Interviewer: What is the target here, and what do we start from?

Designer: The target is a MAE-28990/MAE-18760-like HEPN domain-containing protein from Flavobacteriales, and the sequence shown may be one domain of it. The binder is a minibinder of 73 residues, built from three helices. The structures and binding outcomes we discuss are all computer predictions, not laboratory measurements.

Interviewer: Then here are the two starting sequences.

Target: MQQTKRILEERSTEIDSYFCYISSVENNTDMTVYKILKANILLMLYNCIEAVVSSSVDAIRNNIHKDSSVDFNCLKTEIKKQIIKDLRQNISPEDFIRLCTEISRDVIKLSFKKENISKGNIDREVISSLAMVYGFNIKNSNYEETAHGNTLEIIKDKRNDLAHGLFSFAEIGKDYSTTELGKLKDQTIKYLVFVVREIELYLSNKLYIHN

Starting binder: STPPHMLVPSYLLKLRKGGDRIARRLYRAYRRGEINEEQLRRRLDEEGAITNDELAQFEEFYAEQQEWLRRNQ

Structure prediction before any mutation:
Amino acid sequence: MQQTKRILEERSTEIDSYFCYISSVENNTDMTVYKILKANILLMLYNCIEAVVSSSVDAIRNNIHKDSSVDFNCLKTEIKKQIIKDLRQNISPEDFIRLCTEISRDVIKLSFKKENISKGNIDREVISSLAMVYGFNIKNSNYEETAHGNTLEIIKDKRNDLAHGLFSFAEIGKDYSTTELGKLKDQTIKYLVFVVREIELYLSNKLYIHN
Amino acid sequence: STPPHMLVPSYLLKLRKGGDRIARRLYRAYRRGEINEEQLRRRLDEEGAITNDELAQFEEFYAEQQEWLRRNQ
């Protein structure tokens, strides 16, 4: 989790600096240009979400792999199913047969060689699905500050609107005030901090082990 | 000579081939415009889910491989 925390800190600092800058020049910037600057924060937020979530999943998988006290049989049922699914999806039929017959002890390691997160679609629902599969807890916090992670769906949708080219940056940016973007920024970052903290506790308590 | 664990049970091989068939069917539906990208992703996850029976078959296979390794250390 140290790398994930470093990513979150670096990206949130960058986003905060950018937000402070555009706020300071709002009244002194061409209206159309300012709309473009506003839209860009939505892209920066989504890139932060994706980087943190991807790094968190890698951290979970690496910690399980490196835990010498863990054998496949010790893992929670949903983690076992995910390992089998990953092996089926990511390995050729010949390699799958060979690996299952030669390296049964390293099944966990072999499944973790390939990323399996849907890029461009990460929101609260994806995080909830990951929580259910791996067994970490995101229920503890009905934080009004985080909007329960519902802000992440807005960020994902607007990033996809921009990426598909159906809307210009100015068209997206005109829909949000600087104050509203500040709120979205704060809610998103605070939710990611919460998720990272819960995953740290999950790994420290080895909650990936059955019983 | 061929170690016994080199003989993959047919149900593991069937599991692998079933996943490939599902993926090809869904990808063709996507290319034909019958489902969009989000629906494709969701259907791949849902139809590719590991059932309790498939897990039990894999656990049996894994236990046999562990026993073979213990005997032939």
């Amino acid at each position: 989790m140290q790398q994930t925390k470093r990513i979150l800190e670096e990206r949130s600092t960058e986003i905060d600096s950018y937000f402070c800058y555009i706020s300071s020049v709002e009244n002194n910037t061409d209206m159309t240009v300012y709309k473009i600057l506003k839209a860009n924060i939505l892209l920066m937020l989504y890139n932060c979400i994706e980087a943190v979530v991807s790094s968190s999943v890698d951290a979970i998988r690496n910690n399980i792999h490196k835990d010498s006290s863990v054998d496949f049989n010790c893992l929670k049922t949903e983690i076992k199913k995910q390992i089998i699914k990953d092996l089926r999806q990511n390995i050729s039929p010949e390699d799958f047969i060979r690996l299952c017959t030669e390296i049964s002890r390293d099944v966990i390691k072999l499944s973790f060689k390939k990323e399996n997160i849907s890029k461009g679609n990460i929101d609260r629902e994806v995080i909830s699905s990951l929580a259910m599969v791996y067994g970490f807890n995101i229920k503890n916090s009905n934080y009004e500050e985080t909007a329960h992670g519902n802000t992440l769906e807005i960020i994902k949708d607007k990033r996809n609107d921009l990426a598909h080219g159906l809307f210009s940056f100015a068209e997206i940016g005109k829909d949000y005030s600087t104050t509203e973007l500040g709120k979205l920024k704060d809610q998103t970052i605070k939710y990611l901090v919460f998720v990272v903290r819960e995953i740290e506790l999950y790994l420290s308590n080895k909650l990936y082990i059955h019983n | 000579s061929t170690p016994p664990h080199m003989l993959v049970p047919s149900y593991l091989l069937k599991l692998r081939k079933g996943g490939d068939r599902i993926a090809r069917r869904l990808y063709r539906a996507y290319r034909r415009g019958e489902i969009n990208e989000e629906q494709l992703r969701r259907r791949l996850d849902e139809e590719g889910a590991i059932t309790n029976d498939e897990l039990a078959q894999f656990e049996e296979f894994y236990a046999e491989q562990q026993e073979w390794l213990r005997r032939n250390q």

Interviewer: What does the site on the target look like?

Designer: It is mostly helical, and it mixes grease with charge. Phe72, Ile84, Leu87, Phe96, Ile97, Cys100, Ile103 and Val107 offer nonpolar surface. Around them are basic residues, including Lys80, Lys81, Lys85, Arg88 and Arg105, with acidic Asp71 at one edge. In the starting model, the binder's helix 3 supplies Phe58, which packs against Phe72, Ile84, Leu87 and Val107, and Tyr62, which hydrogen-bonds to Asp71. Binder residues Asp45 and Glu59 form salt bridges with target Lys85 and Lys80.

Interviewer: The first candidate takes that starting design as the baseline and makes one swap in helix 3: leucine 55 to glutamine. What happens?

Designer: It is predicted to destabilize the complex, by a large margin, so the baseline stays. Leu55 rests against the target's Lys80 and Lys81. With glutamine, the model finds no placement it trusts, so there are no new contacts to read. A likely reason is that polar glutamine is a poorer partner for the nonpolar stretches of those lysine side chains.

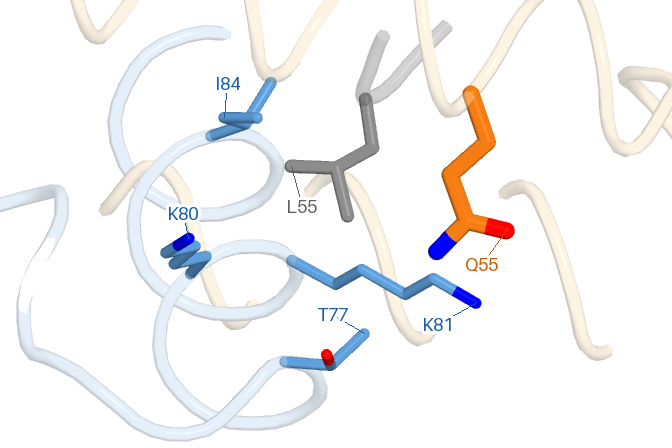
Close-up of leucine 55 to glutamine on the baseline's pose, with the old side chain gray, the new one orange and target residues including Lys80 and Lys81 blue. Each close-up shows one of several predicted models, with close polar atoms joined by dashes; a bond that most other predictions lack is treated as absent in the text.

Interviewer: Further along helix 3, glutamine 66 to glutamate. It adds a negative charge near the target's Arg105. Does that matter?

Designer: It matters a great deal: the candidate is far inferior by the score, and the baseline is kept. Gln66 makes only light contact with target residues Ser104 and Arg105, and the glutamate version has no reliable pose. The contacts don't explain the size of the drop; charge alone might have suggested the opposite.

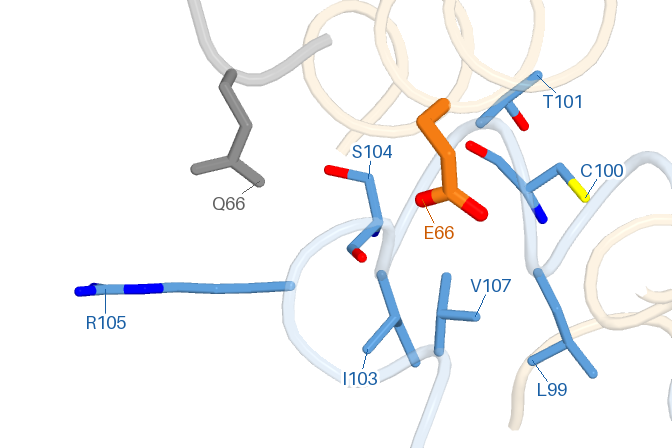
Close-up of glutamine 66 to glutamate on the baseline's pose, with target residues including Ser104 and Arg105.

Interviewer: Now a charge reversal in the same helix, glutamate 59 to arginine.

Designer: This swap is predicted to be strongly deleterious, and the baseline doesn't move. Glu59 forms a salt bridge with the target's Lys80. Arginine can't replace it, and no dependable arrangement emerges. The probable cause is repulsion, since a positive side chain would now face a lysine-rich patch.

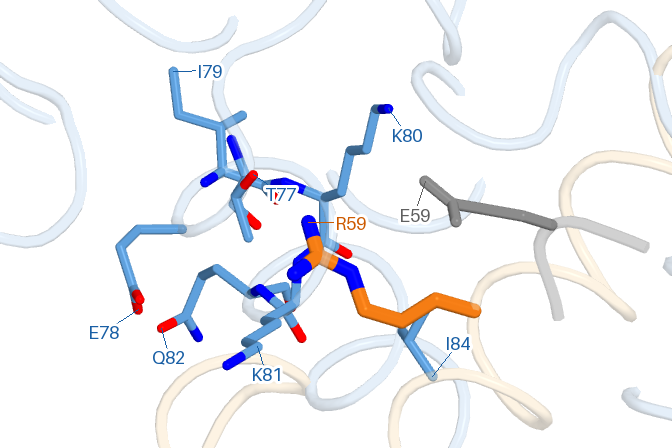
Close-up of glutamate 59 to arginine on the baseline's pose, with target residues including Lys80 and Lys81.

Interviewer: The next candidate carries three swaps: histidine 5 to tyrosine and methionine 6 to glutamate in the N-terminal loop, and phenylalanine 58 to tyrosine in helix 3.

Designer: Together they are predicted to bind much worse, so we stay with the baseline. His5 only grazes the target's Thr101, and Met6 has no lasting contact. Phe58 is the well-buried one, against Phe72, Ile84, Leu87 and Val107. The new model is too uncertain to interpret. Tyrosine's added hydroxyl may sit poorly among nonpolar residues, but nothing here separates the three swaps.

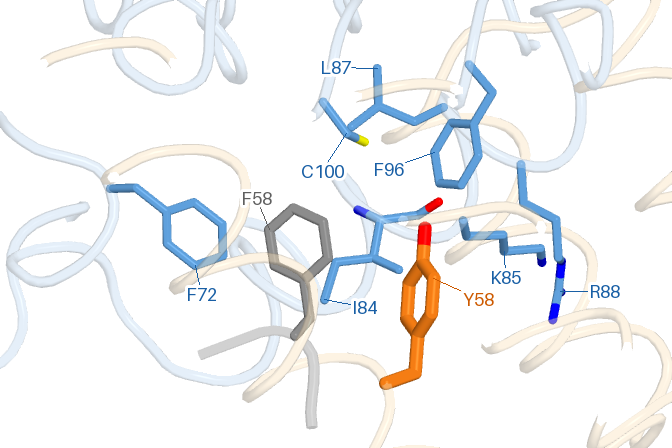
Close-up of phenylalanine 58 to tyrosine on the baseline's pose, with target residues including Phe72, Ile84 and Leu87.

Interviewer: Over to helix 1, then: arginine 16 to asparagine.

Designer: Neutral, as far as the prediction can tell, and the baseline is retained. Arg16's side chain hydrogen-bonds to the backbone of the target's Ile91 and packs on Pro93 and Phe96. Asn16 packs on Arg88 and Pro93 instead. Perhaps the shorter side chain's lost contacts are offset by removing a positive charge from the neighborhood of Arg88.

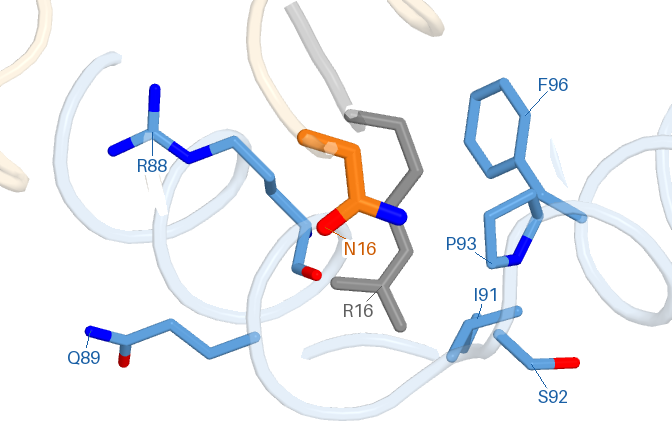
Close-up of arginine 16 to asparagine, with target residues including Arg88, Ile91, Pro93 and Phe96.

Interviewer: Another triple: leucine 15 to glutamate in helix 1, leucine 44 to threonine in helix 2, and phenylalanine 58 to leucine in helix 3.

Designer: The complex is predicted to be heavily destabilized, and the baseline survives. Leu15 packs on the target's Arg88, Leu44 has no steady target contact, and Phe58 fills the greasy pocket described earlier. No trustworthy pose comes back. Leucine is smaller than phenylalanine and lacks its aromatic ring, so the pocket may be underfilled, though the blame can't be assigned to any one swap.

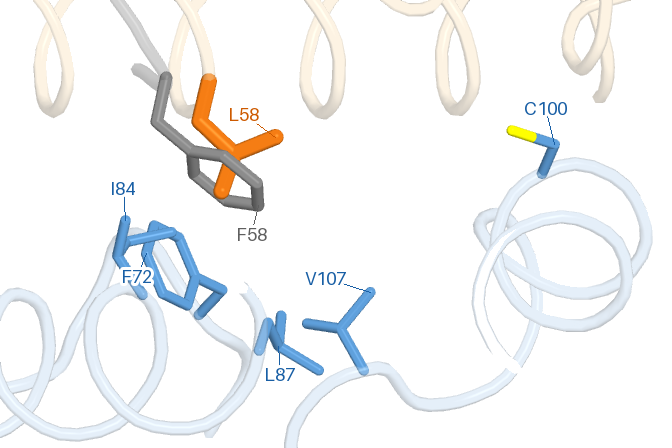
Close-up of phenylalanine 58 to leucine, with target residues including Phe72, Ile84, Leu87 and Val107.

Interviewer: Position 15 again, by itself this time: leucine 15 to tryptophan.

Designer: That one is predicted to bind better, and it becomes the new baseline. Oddly, the local contacts look thinner. Leu15 packs on the target's Arg88, whereas Trp15 merely brushes Pro93. The whole pose shifts, and the binder's Gln65 picks up a hydrogen bond to Ser104. Those contacts don't really account for the gain.

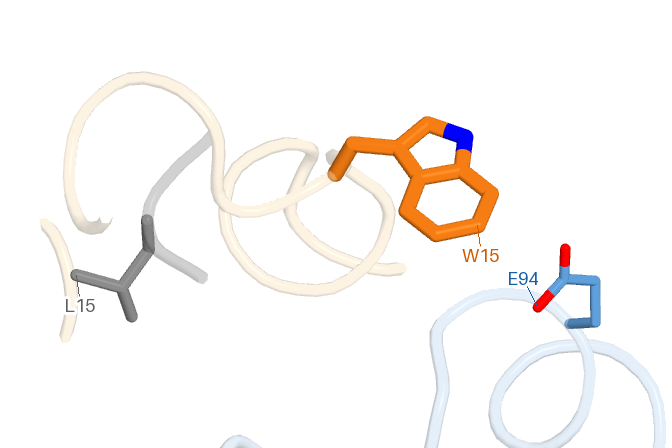
Close-up of leucine 15 to tryptophan, the old binder laid onto the new pose, with target residue Glu94.

Interviewer: On the tryptophan 15 baseline, what about tyrosine 62 to arginine, in helix 3?

Designer: It is inferior by the score, so the baseline holds. Tyr62 hydrogen-bonds to the target's Asp71 and packs on Asp71, Phe72, Asn73 and Val107. Arg62 finds plenty to do: a salt bridge with Asp106, hydrogen bonds to Asn73 and to the backbone of Ile103, and packing on Phe72 and Ile103. Elsewhere, though, Phe58 loses Val107, Gln65 loses its hydrogen bond to Ser104, and Leu69 loses its packing there. It seems that the polar gains don't repay the loss of an aromatic ring.

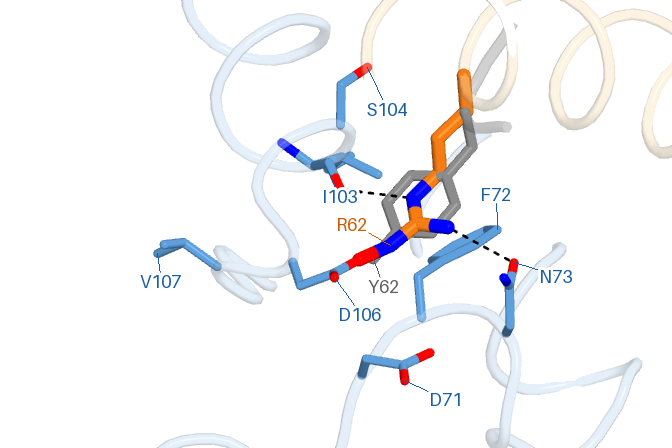
Close-up of tyrosine 62 to arginine, with target residues including Asp71, Phe72, Asn73 and Asp106.

Interviewer: Proline 9 to leucine, in the loop ahead of helix 1. Proline 9 has no steady contact with the target, so is it free to change?

Designer: Not according to the model: the swap is predicted to be highly deleterious, and the baseline remains. Leu9 does gain packing on the target's Phe96, but the pose shifts. Phe61 trades Cys100 for Ile103, and Phe58 loses Val107. The contacts alone don't explain so large a drop. Proline's stiffness may help the loop hold its shape, but that is only a possibility.

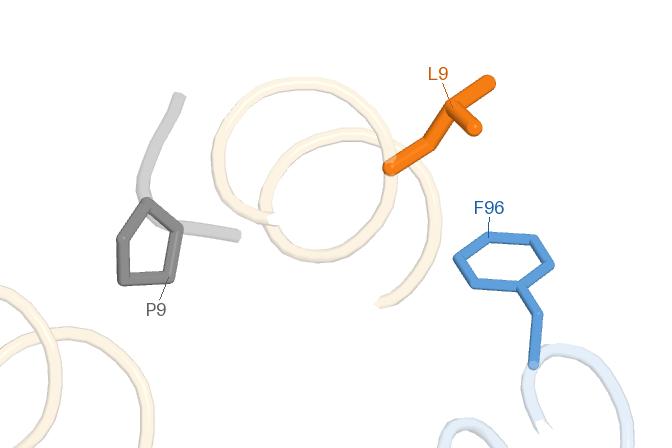
Close-up of proline 9 to leucine, the old binder laid onto the new pose, with target residue Phe96.

Interviewer: And in helix 2, aspartate 45 to proline?

Designer: Predicted binding falls sharply, so nothing carries forward. In this baseline, Asp45 makes a hydrogen bond to the target's Lys85 through its backbone. The proline version yields no pose worth reading. Proline generally fits badly inside a helix, which is the likeliest trouble.

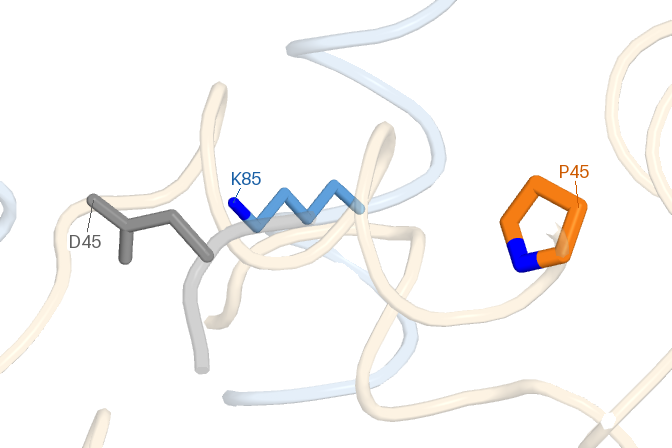
Close-up of aspartate 45 to proline on the baseline's pose, with target residue Lys85.

Interviewer: Three swaps together now: arginine 16 to phenylalanine in helix 1, plus arginine 41 to glutamate and glycine 48 to leucine in helix 2.

Designer: This candidate is superior by the score and becomes the baseline. Arg16 sits close to the target's Arg88, like charge near like; Phe16 packs on Arg88, Pro93 and Phe96. Arg41 hardly meets the target, while Glu41 packs on Gly120 and hydrogen-bonds to Asn121. Position 48 keeps its backbone hydrogen bond to Arg88. Exchanging a repulsive charge for nonpolar packing is a plausible benefit, but the three swaps arrive together, so none earns the credit alone.

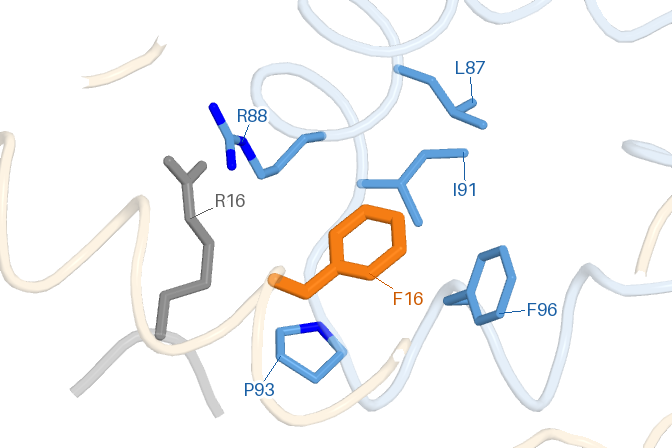
Close-up of arginine 16 to phenylalanine, the old binder laid onto the new pose, with target residues including Arg88, Pro93 and Phe96.

Interviewer: With phenylalanine 16 now next door, position 15 comes up again: tryptophan 15 to leucine, which restores the original residue.

Designer: The reversal is predicted to be beneficial, and it gives us a new baseline. Trp15 packs on the target's Ile84 and Arg88. Leu15 keeps the Arg88 packing and adds a backbone hydrogen bond to it, though His5 loses its contact with Ile97. So the preference at 15 appears to depend on its surroundings; a smaller side chain may sit more easily in the changed interface.

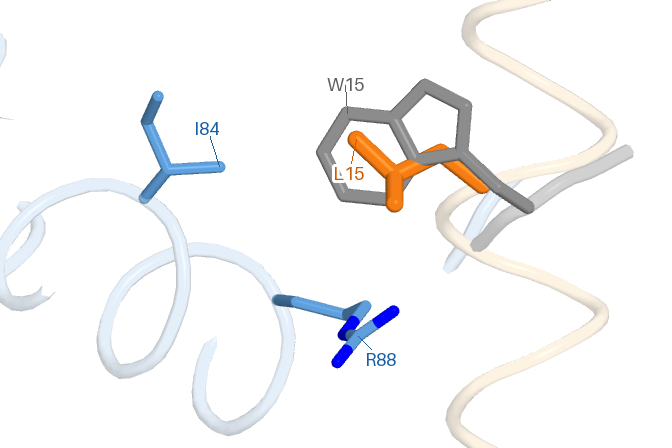
Close-up of tryptophan 15 to leucine, with target residues Ile84 and Arg88.

Interviewer: From there, glycine 19 to alanine in helix 1, with asparagine 52 to aspartate and glutamine 66 to glutamate in helix 3.

Designer: The set is predicted to bind worse, so the baseline stays. Two positions look improved on paper: Ala19 packs on the target's Arg88, and Asp52 turns a hydrogen bond with Lys81 into a salt bridge. Gln66, however, gives up a hydrogen bond to the backbone of Ser104, and Glu66 lies near Asp71, also negative. Tyr62 loses its hydrogen bond to Asp71 as well. Repulsion at 66 is a reasonable suspicion, in keeping with the earlier single swap, but this candidate doesn't isolate it.

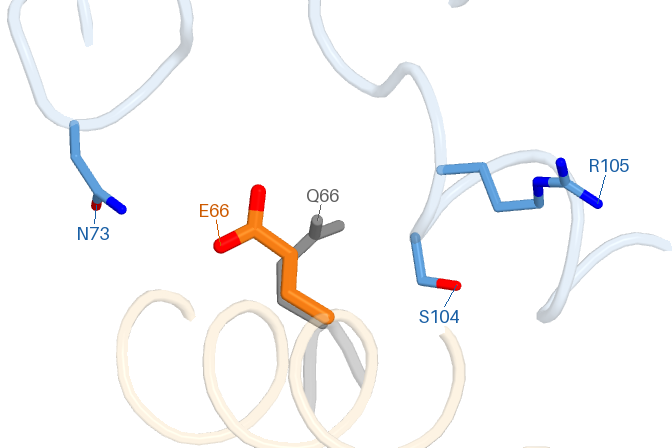
Close-up of glutamine 66 to glutamate, with target residues Asn73, Ser104 and Arg105.

Interviewer: Next, the turn between helices 2 and 3: leucine 48 to lysine, alanine 49 to isoleucine, threonine 51 to methionine.

Designer: Far inferior by the score, and the baseline is unchanged. Leu48 packs on the target's Lys85 and bonds to Arg88 through its backbone; Ala49 and Thr51 have only slight contacts. The changed design has no confident placement. Lysine 48 would bring positive charge towards Lys85 and Arg88, which may hurt, but the three swaps can't be told apart.

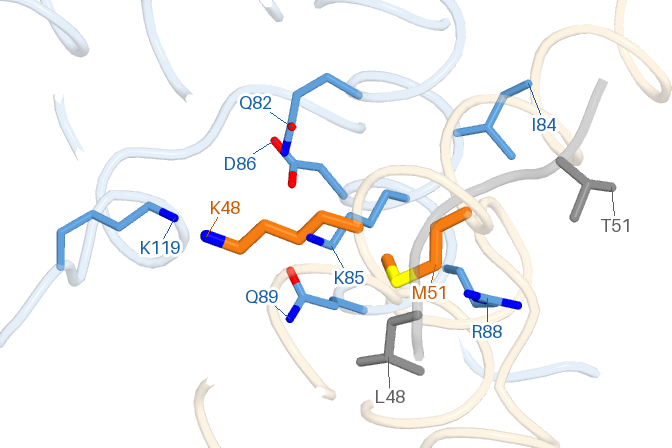
Close-up of leucine 48 to lysine and threonine 51 to methionine on the baseline's pose, with target residues including Lys85 and Arg88.

Interviewer: Does proline 9 to leucine behave differently on this newer baseline?

Designer: No, it is again predicted to destabilize the complex greatly, and the baseline stands. Leu9 packs on the target's Phe96 as before, and Glu54 gains a salt bridge with Arg88. In exchange, Val8 loses Phe96 and Ile97, and Lys17 loses Pro93. The new leucine may simply be displacing its neighbor's nonpolar contacts.

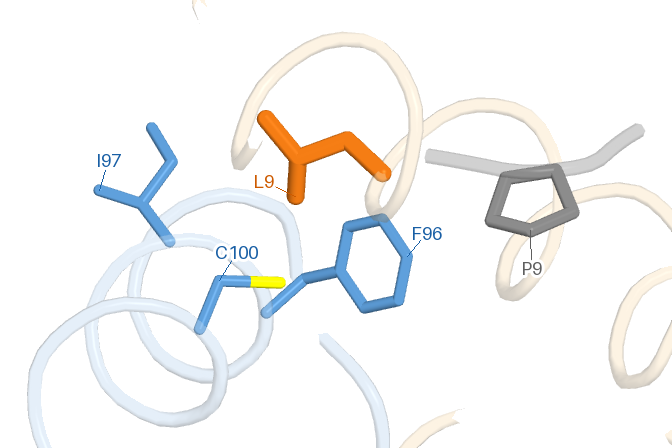
Close-up of proline 9 to leucine, the old binder laid onto the new pose, with target residues Phe96, Ile97 and Cys100.

Interviewer: The same question for tyrosine 62 to arginine.

Designer: It is still predicted to bind worse, and we keep the baseline. Tyr62 hydrogen-bonds to the target's Asp71 and packs on Phe72, Asn73 and Ser104. Arg62 retains only Phe72 packing and a hydrogen bond to Asn73, while Leu69 loses Ser104 and Arg105. As before, the arginine seems a poor stand-in for an aromatic side chain.

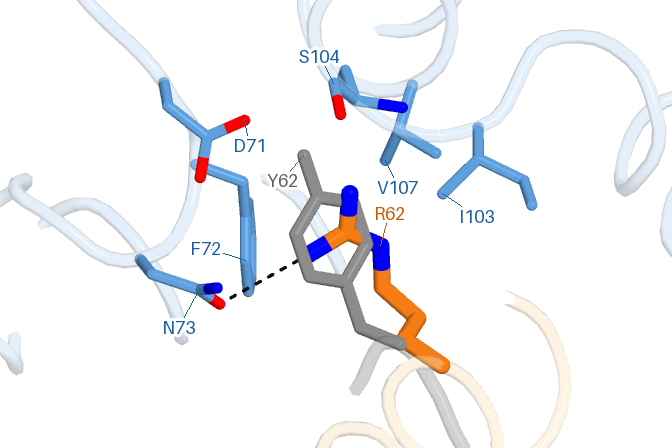
Close-up of tyrosine 62 to arginine, with target residues including Asp71, Phe72, Asn73 and Ser104.

Interviewer: What about a bigger aromatic in the central pocket, phenylalanine 58 to tryptophan?

Designer: The prediction is strongly deleterious, so phenylalanine stays in the baseline. Trp58 keeps all four of Phe58's target contacts and adds Phe96 and Ile103. Yet Phe16 loses Pro93, Phe61 loses Phe96, and Asp45 loses a salt bridge with Lys119. Tryptophan's extra bulk probably crowds the surrounding interface.

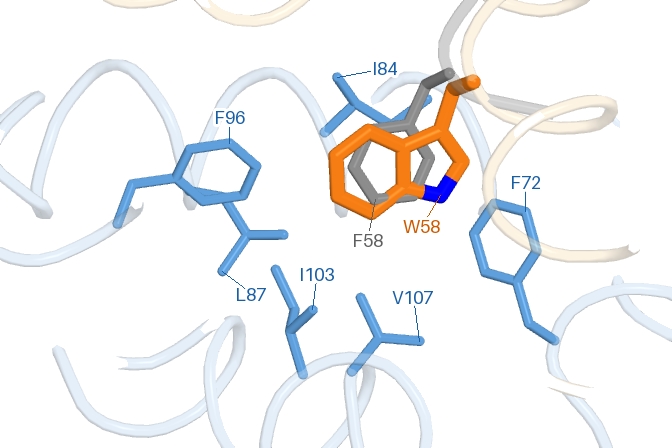
Close-up of phenylalanine 58 to tryptophan, with target residues including Phe72, Ile84, Leu87 and Val107.

Interviewer: And phenylalanine 16 to arginine, putting the original residue back?

Designer: It is predicted to be deleterious, and the baseline is kept. Phe16 packs on the target's Leu87, Arg88, Pro93 and Phe96. Arg16 instead packs on Ile91 and hydrogen-bonds to its backbone, while Leu15 loses its backbone bond to Arg88. This isolates position 16: here phenylalanine is favored over arginine, presumably because it suits the nonpolar surface and adds no positive charge near Arg88.

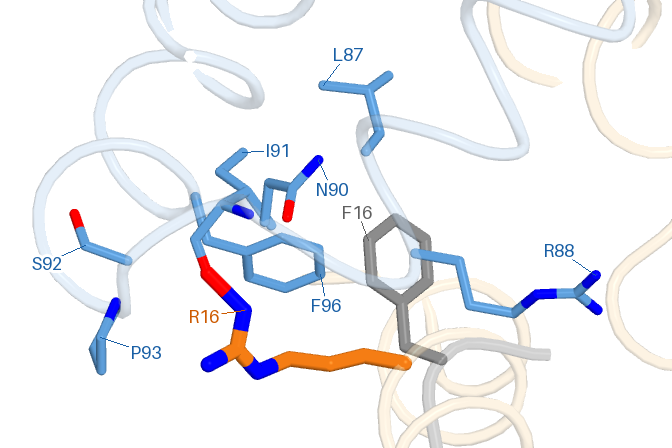
Close-up of phenylalanine 16 to arginine, with target residues including Leu87, Arg88, Pro93 and Phe96.

Interviewer: So which design comes out on top?

Designer: The baseline set by returning leucine to position 15. It differs from the start at three positions, with Phe16, Glu41 and Leu48, and is predicted to bind far better than the starting design.

Best design: STPPHMLVPSYLLKLFKGGDRIARRLYRAYRRGEINEEQLERRLDEELAITNDELAQFEEFYAEQQEWLRRNQ

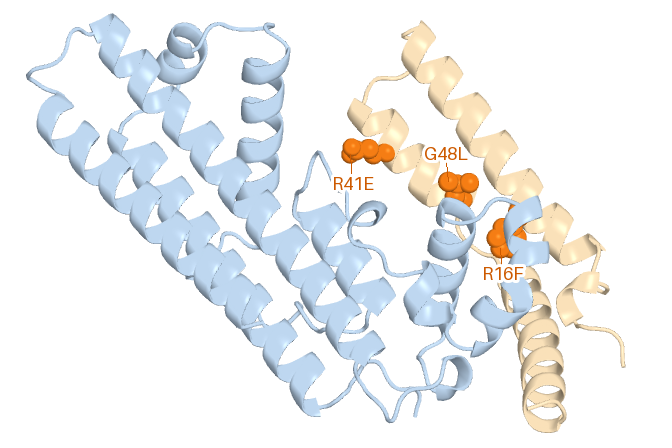
The whole final complex, target pale blue and binder pale orange, with the side chains that differ from the start as orange spheres.

Interviewer: What does this target want from a binder?

Designer: The predictions favor a nonpolar core with acidic partners around it. Position 58 wants phenylalanine: tryptophan fares far worse alone, and tyrosine and leucine appear only in losing combinations. Position 62 favors tyrosine over arginine on two baselines. Position 16 favors phenylalanine over arginine beside Pro93, Phe96 and Arg88. Leucine suits 55, where glutamine fails, and also 15 once Phe16 is present, although tryptophan scored better there in the original setting.

Interviewer: And the charges?

Designer: Glutamate 59 should stay acidic to face Lys80. Asp45 pairs with Lys85 and Lys119 in the best model, and proline there is heavily penalized. Glu41 and Leu48 belong to a winning trio, so their separate worth is unknown. What the predictions advise against is positive charge facing the target's lysines and Arg88, extra bulk at 58, leucine in place of proline 9, and glutamate in place of glutamine 66, even where the contacts don't fully say why.